Mutating a minibinder against a phage tail terminator

The starting design is a 77-residue minibinder that lies across several strands and an adjoining loop of its target, the tail terminator from Caudoviricetes. All structures and binding outcomes here are computed predictions, not laboratory measurements.

Target sequence: MDRRLQLHEILKALVPNVYFQQPPSNGMTYPCIVYKRDAEDTNHANNSVYRSKKRYQVEVIDRNPDSTIPDAVSKLPFCSFSRFFVVDNLNHDIYNLYF

Starting binder sequence: NRRRDRMPTYRLTVIVPREPGRYTITLPSGYQLWNVREEEIDDRVRLILEFLAPEPVDEVTVTINGRRYTGRAERRR

A model of the two together, with the target as the first chain:
């Protein structure tokens, strides 16, 4: 199975709505994870542990301020927290993930 | 028949002050932010907001940490 598809299945185990690179055509359903390939992957290019991996931005979007989904994402291997935004009544937790 | 058409996606880029803590963003009614990125520029931050809009738009006004920003909505899809 393609690594990107493996990652998709891992994320779907955390939340039912998972979108890769583009929003759904008829609008968003929450909670969800949006993830995309990150083109800015130069900092780890010479590190052999990371060289076979690709970098993704993973964004958890949830109305629940006590959501457990961000904690679950943060526990994935090679995952680090990037940024938090509040957009209307939605919490956006953003991570960098190597997979 | 109204739901057959795809909601267009747009990008808005705004430059905001660097703030400790978080950014709170308010979009116009019916808009849905699906991706947000930040780029640091000296003492400021460039926020790149990608959103779905219920109707075609040329300009959008957002509120970020209590300040209003108006800019060109760059259609992506």
């Amino acid at each position: 199975m393609d690594r990107r598809l493996q990652l998709h299945e891992i994320l779907k185990a955390l939340v039912p709505n998972v979108y890769f690179q583009q929003p759904p055509s008829n609008g968003m359903t929450y909670p969800c994870i949006v993830y995309k390939r990150d083109a800015e992957d130069t900092n780890h290019a010479n590190n052999s542990v990371y060289r076979s991996k690709k970098r993704y931005q993973v964004e958890v979007i949830d109305r629940n301020p006590d959501s457990t989904i961000p904690d679950a994402v943060s526990k994935l291997p090679f995952c680090s927290f990037s940024r938090f935004f509040v957009v209307d009544n939605l919490n956006h937790d953003i991570y960098n993930l190597y997979f | 028949n109204r739901r057959r058409d795809r909601m267009p996606t747009y990008r808005l880029t705004v430059i905001v002050p660097r703030e400790p803590g978080r950014y709170t963003i308010t979009l116009p009614s019916g808009y849905q932010l699906w991706n947000v990125r930040e780029e640091e520029i000296d003492d400021r931050v460039r926020l790149i907001l990608e959103f779905l809009a219920p109707e075609p738009v040329d300009e959008v006004t957002v509120t970020i940490n209590g300040r209003r920003y108006t800019g060109r909505a760059e259609r992506r899809r």

On one side, binder Y23, I25 and L27 make backbone hydrogen bonds along target V86 and D88. On the other, binder W34 and L52 rest against the target loop running from Q21 to M28. Binder N35 and E38 meet charged target residues nearby. Each round makes one mutation in the reference, the best design so far, which is initially this one.

Would W34I be considered an affinity-maturing change? No, predicted affinity falls sharply. The tryptophan spreads across target Q21, Q22, P23, M28 and V34, and with isoleucine the binder has no reliable placement. A small branched side chain probably cannot cover so broad a patch.

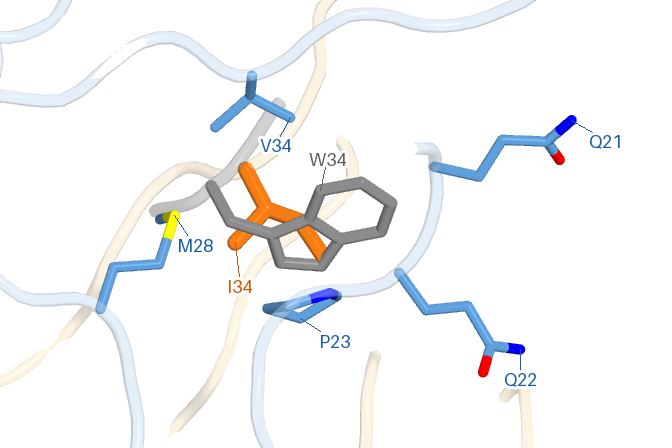
W34I beside target Q21, Q22, P23, M28 and V34, with the old side chain gray, the new one orange and target residues blue. Throughout, dashed lines are the polar contacts of just the one model drawn; only those that persist from model to model count as bonds in the text.

How, does I25R change binding? It severely erodes predicted binding. The isoleucine leans on target V87 while its backbone pairs with target V86 and D88. The arginine variant gives no dependable complex, perhaps because a charge is costly beside that nonpolar valine.

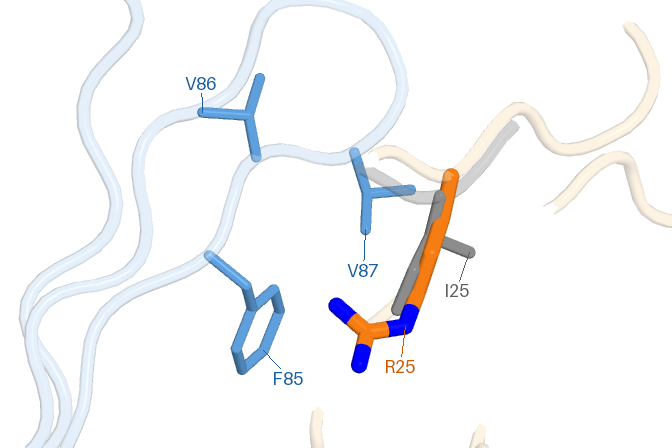
I25R beside target F85, V86 and V87.

What's the likely effect of L52D? Likely a loss in binding. From the binder's fourth strand, leucine covers target P23, G27 and M28, whereas aspartate leaves the binding pose uncertain. A short, charged group presumably suits this largely nonpolar surface poorly.

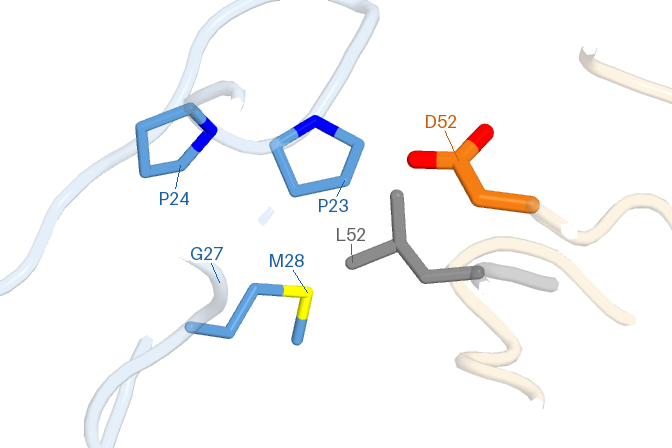
L52D beside target P23, P24, G27 and M28.

What binding outcome is expected for W34T? Likely greatly impaired relative to the reference. Threonine replaces the ring that spans the target loop and target V34, and again no trustworthy pose emerges. Both replacements suggest that this second-strand position needs a large surface.

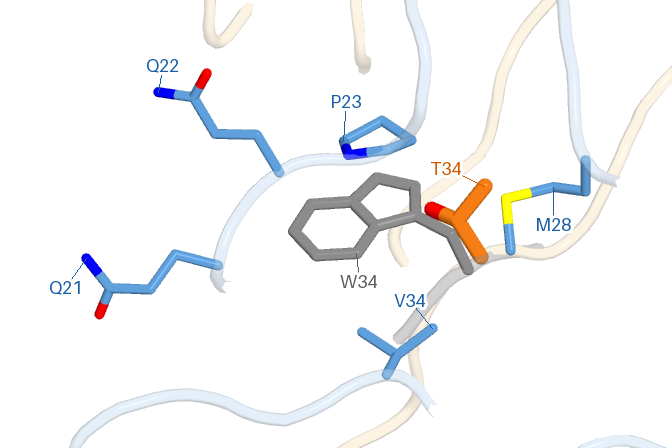
W34T, laid onto the earlier design's pose, beside target Q21, Q22, P23, M28 and V34.

How does T9R alter the way the binder recognises the target? Predicted recognition improves greatly, and this variant becomes the reference. Threonine on the first strand touches only target P23, while arginine lies along target Q22 and hydrogen-bonds to the P23 backbone. Its reach and hydrogen-bond donors plausibly secure the loop, outweighing a few contacts lost elsewhere.

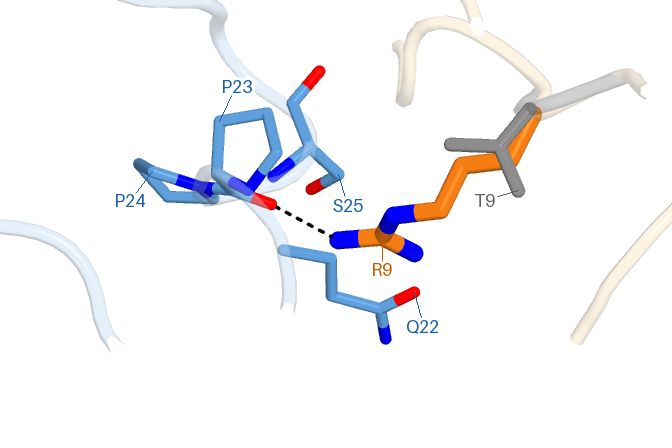
T9R beside target Q22, P23, P24 and S25.

Would R22T count as an affinity-maturing change? Yes, predicted affinity rises, and R22T joins T9R in the reference. This binder loop position shifts from touching target F84 and V86 to touching F84 and F85, whose rings may suit a compact neighbour. Binder W34 also gains contact with target K36, and a close approach between that lysine and the like-charged binder R37 disappears.

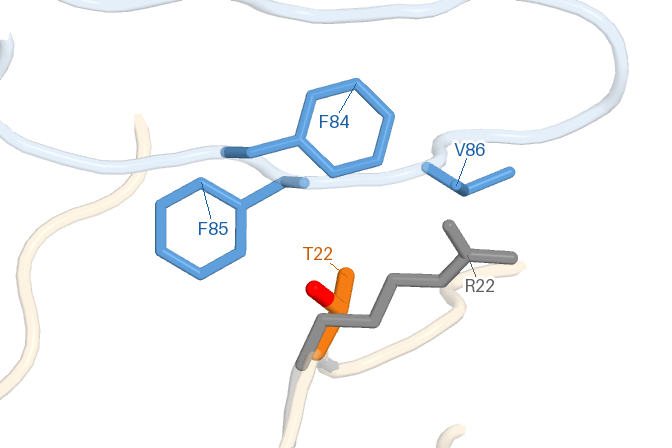
R22T beside target F84, F85 and V86.

Briefly, how does L27Y change binding? It erodes predicted binding. Tyrosine keeps the leucine's contact with target V87 and its backbone hydrogen bond to target D88, so these contacts do not explain the loss. The ring may simply fit this loop position less well.

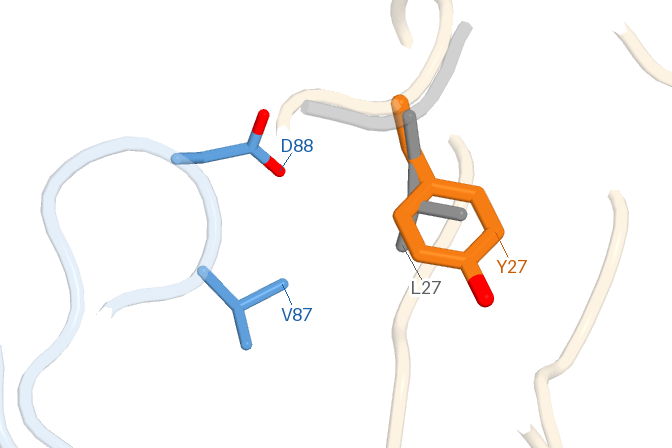
L27Y beside target V87 and D88.

What's the likely effect of R6H? Likely no real change. The loop arginine only grazes target S25, while histidine sits against it and forms a hydrogen bond. Binder N35 meanwhile loses its hydrogen bond to target K36, which may offset any gain, and the reference keeps arginine.

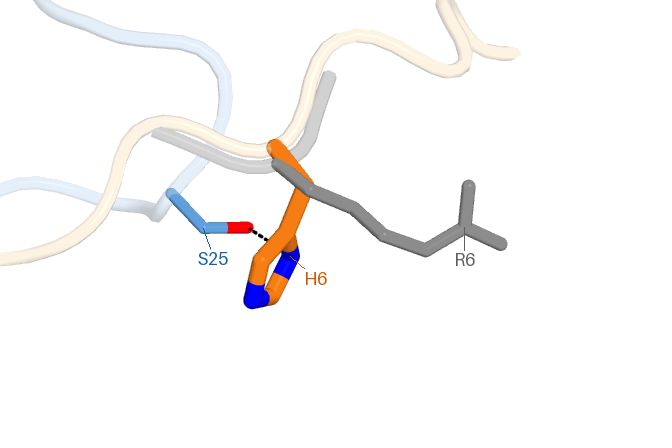
R6H beside target S25.

How is D5L expected to bind relative to the reference? Likely comparably, so it is not kept. The loop aspartate makes a backbone hydrogen bond to target S25 and touches target N26, while leucine only brushes them. These contacts appear to contribute little.

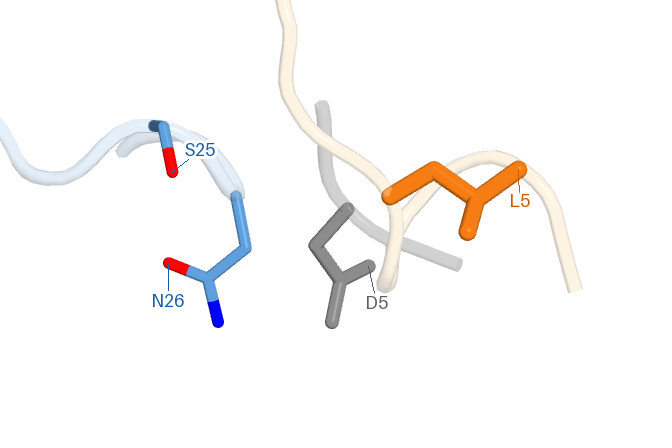
D5L beside target S25 and N26.

How does I25Y alter recognition of the target? Predicted recognition is essentially unchanged, and isoleucine stays. Tyrosine preserves the backbone pairing and the contact with target V87, and it reaches target F85 as binder Y23 lets go of it. Since a large ring is tolerated, arginine's earlier problem looks more like charge than size.

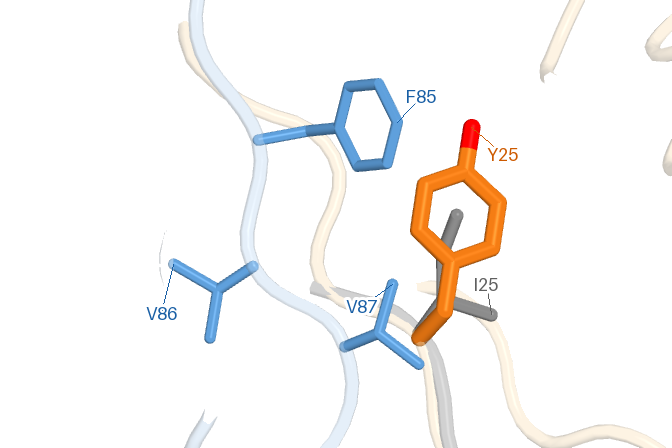
I25Y beside target F85, V86 and V87.

Would Q32S mature affinity? No, predicted affinity stays flat, and glutamine remains. From the second strand, glutamine contacts target G27 and hydrogen-bonds to target Y30 and the M28 backbone, a patch that serine scarcely reaches. New hydrogen bonds from binder N35 to target Q57 and E59 may compensate.

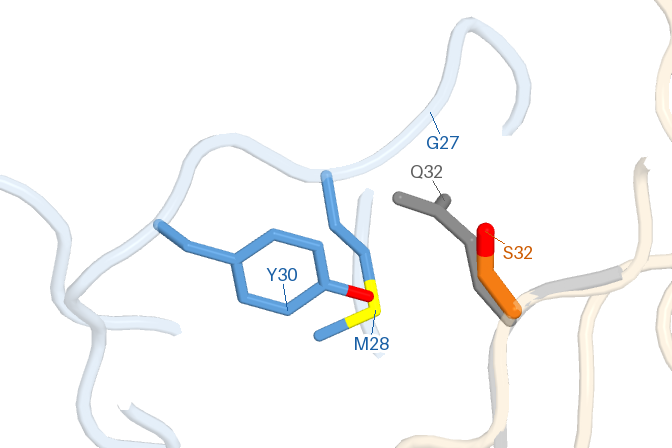
Q32S beside target G27, M28 and Y30.

In short, what does E38K do to binding? It strongly erodes predicted binding. In the reference, this third-strand glutamate lightly touches target R83 and F85, while lysine makes no lasting contact. The size of the loss suggests electrostatics, with attraction to target R83 turning into repulsion.

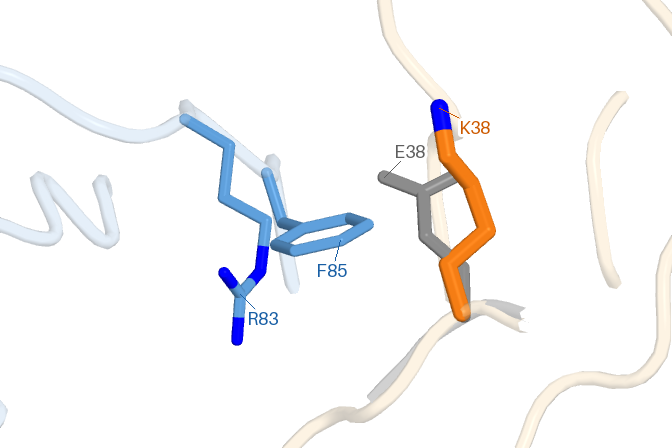
E38K beside target R83 and F85.

What's the likely effect of M7L? Likely a loss in binding. In this binder loop, both residues rest on target S25 and pair with its backbone. The local contacts leave the preference for methionine unexplained.

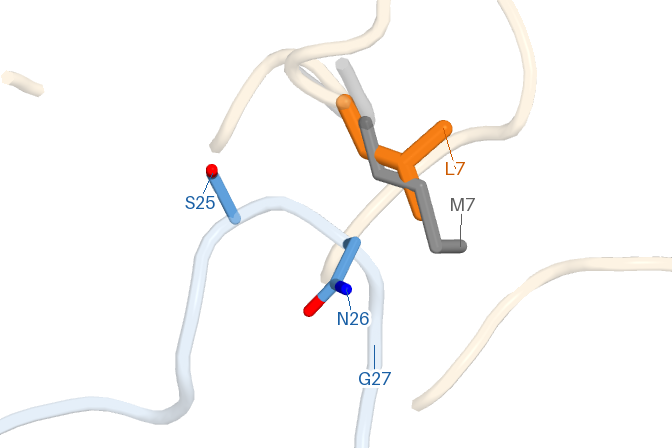
M7L beside target S25, N26 and G27.

What binding outcome is expected for N35D? Likely impaired relative to the reference. The loop asparagine's hydrogen bond to target K36 becomes a salt bridge, but the new negative charge also sits close to target E59. That repulsion probably outweighs the attraction.

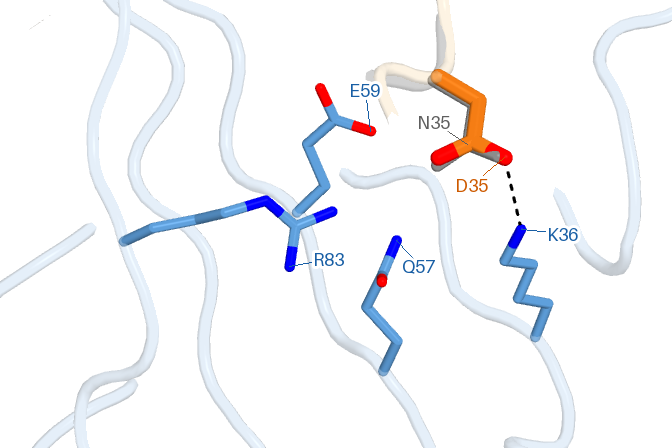
N35D beside target K36, Q57, E59 and R83.

How does D5R alter the way the binder recognises the target? Predicted recognition is about the same, so aspartate stays. Like leucine, arginine gives up the backbone hydrogen bond and merely skims target S25 and N26. This position seems indifferent to charge.

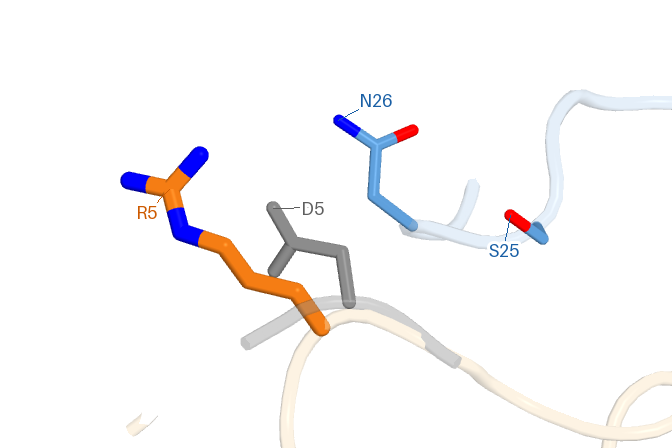
D5R beside target S25 and N26.

Would L27V be considered an affinity-maturing change? No, predicted affinity drops steeply. Valine hardly reaches target V87, and the backbone hydrogen bond to target D88 is gone. Binder T22 also loses target F85, so the shorter, beta-branched residue may unsettle the whole binder loop.

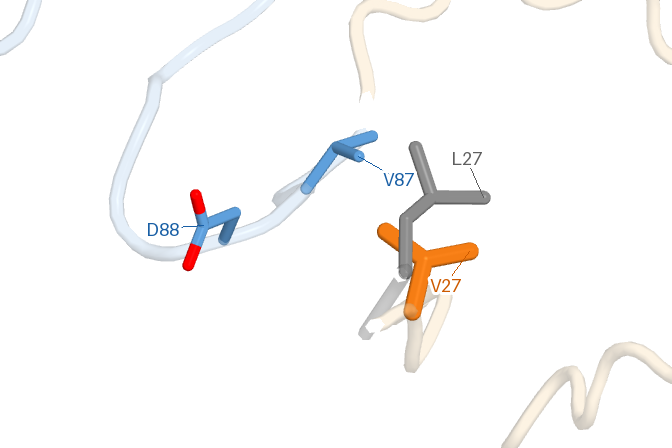
L27V beside target V87 and D88.

How, does L33E change binding? It erodes predicted binding. On the second strand, glutamate retains the leucine's contact with target V87 and adds a hydrogen bond to target H92. However, it also approaches target E59, and as with N35D, repulsion is the likely cost.

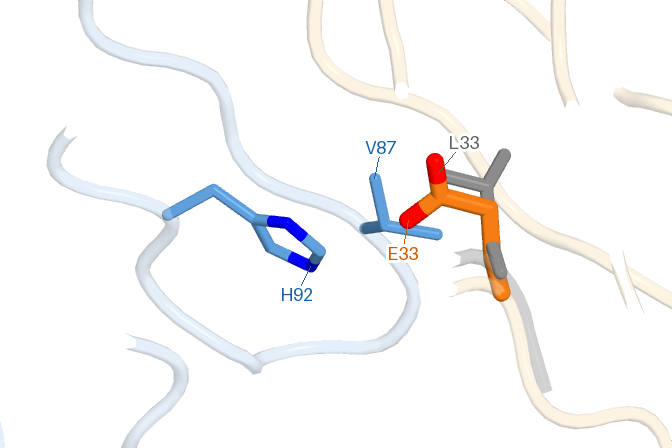
L33E beside target V87 and H92.

What's the likely effect of L33A? Likely a gain in binding, and the mutation enters the reference. Leucine presses on target V87, whereas alanine makes only glancing contact with target M28, Y30, I61, V87 and H92. Neighbouring binder W34 trades target K36 for V34, but it does so with L33E too. Removing bulk without adding charge may let the surfaces settle together.

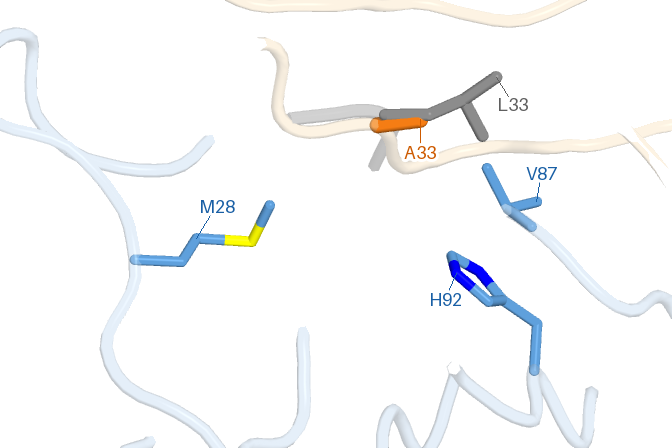
L33A beside target M28, V87 and H92.

The best design overall carries T9R, R22T and L33A. It is predicted to bind far better than the starting design, and its interface is modelled with confidence.

Final binder sequence: NRRRDRMPRYRLTVIVPREPGTYTITLPSGYQAWNVREEEIDDRVRLILEFLAPEPVDEVTVTINGRRYTGRAERRR

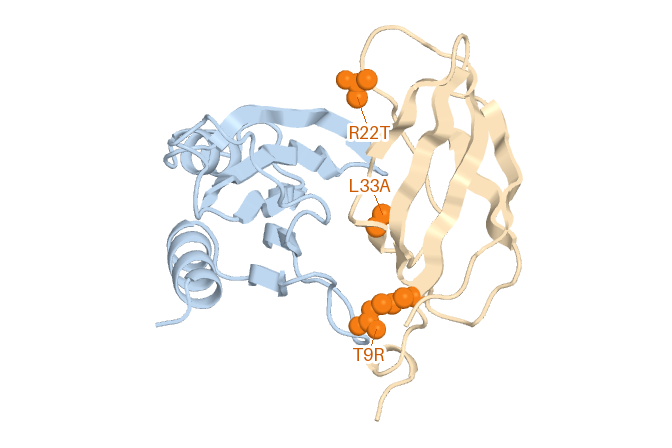
The whole final complex, with the target pale blue, the binder pale orange and the side chains from T9R, R22T and L33A as orange spheres.

Against this target, the predictions favor holding two regions at once. At the target loop from Q21 to M28, they favor broad aromatic coverage from binder W34, nonpolar packing from L52, methionine over leucine at position 7, and a long hydrogen-bond donor such as R9. Along target F84 to D88, they favor intact backbone pairing, supported on the binder by compact T22, an uncharged isoleucine or tyrosine at 25, and leucine at 27.

Between these regions, the predictions favor a small residue at binder position 33, a neutral amide at 35, and an acid at 38 facing target R83. Binder positions 5, 6 and 32 tolerate the mutations tried. The binder changes to avoid are shrinking W34, reshaping L27, adding charge at 25 or 52, placing an acid near target E59, and pointing a positive charge toward target R83.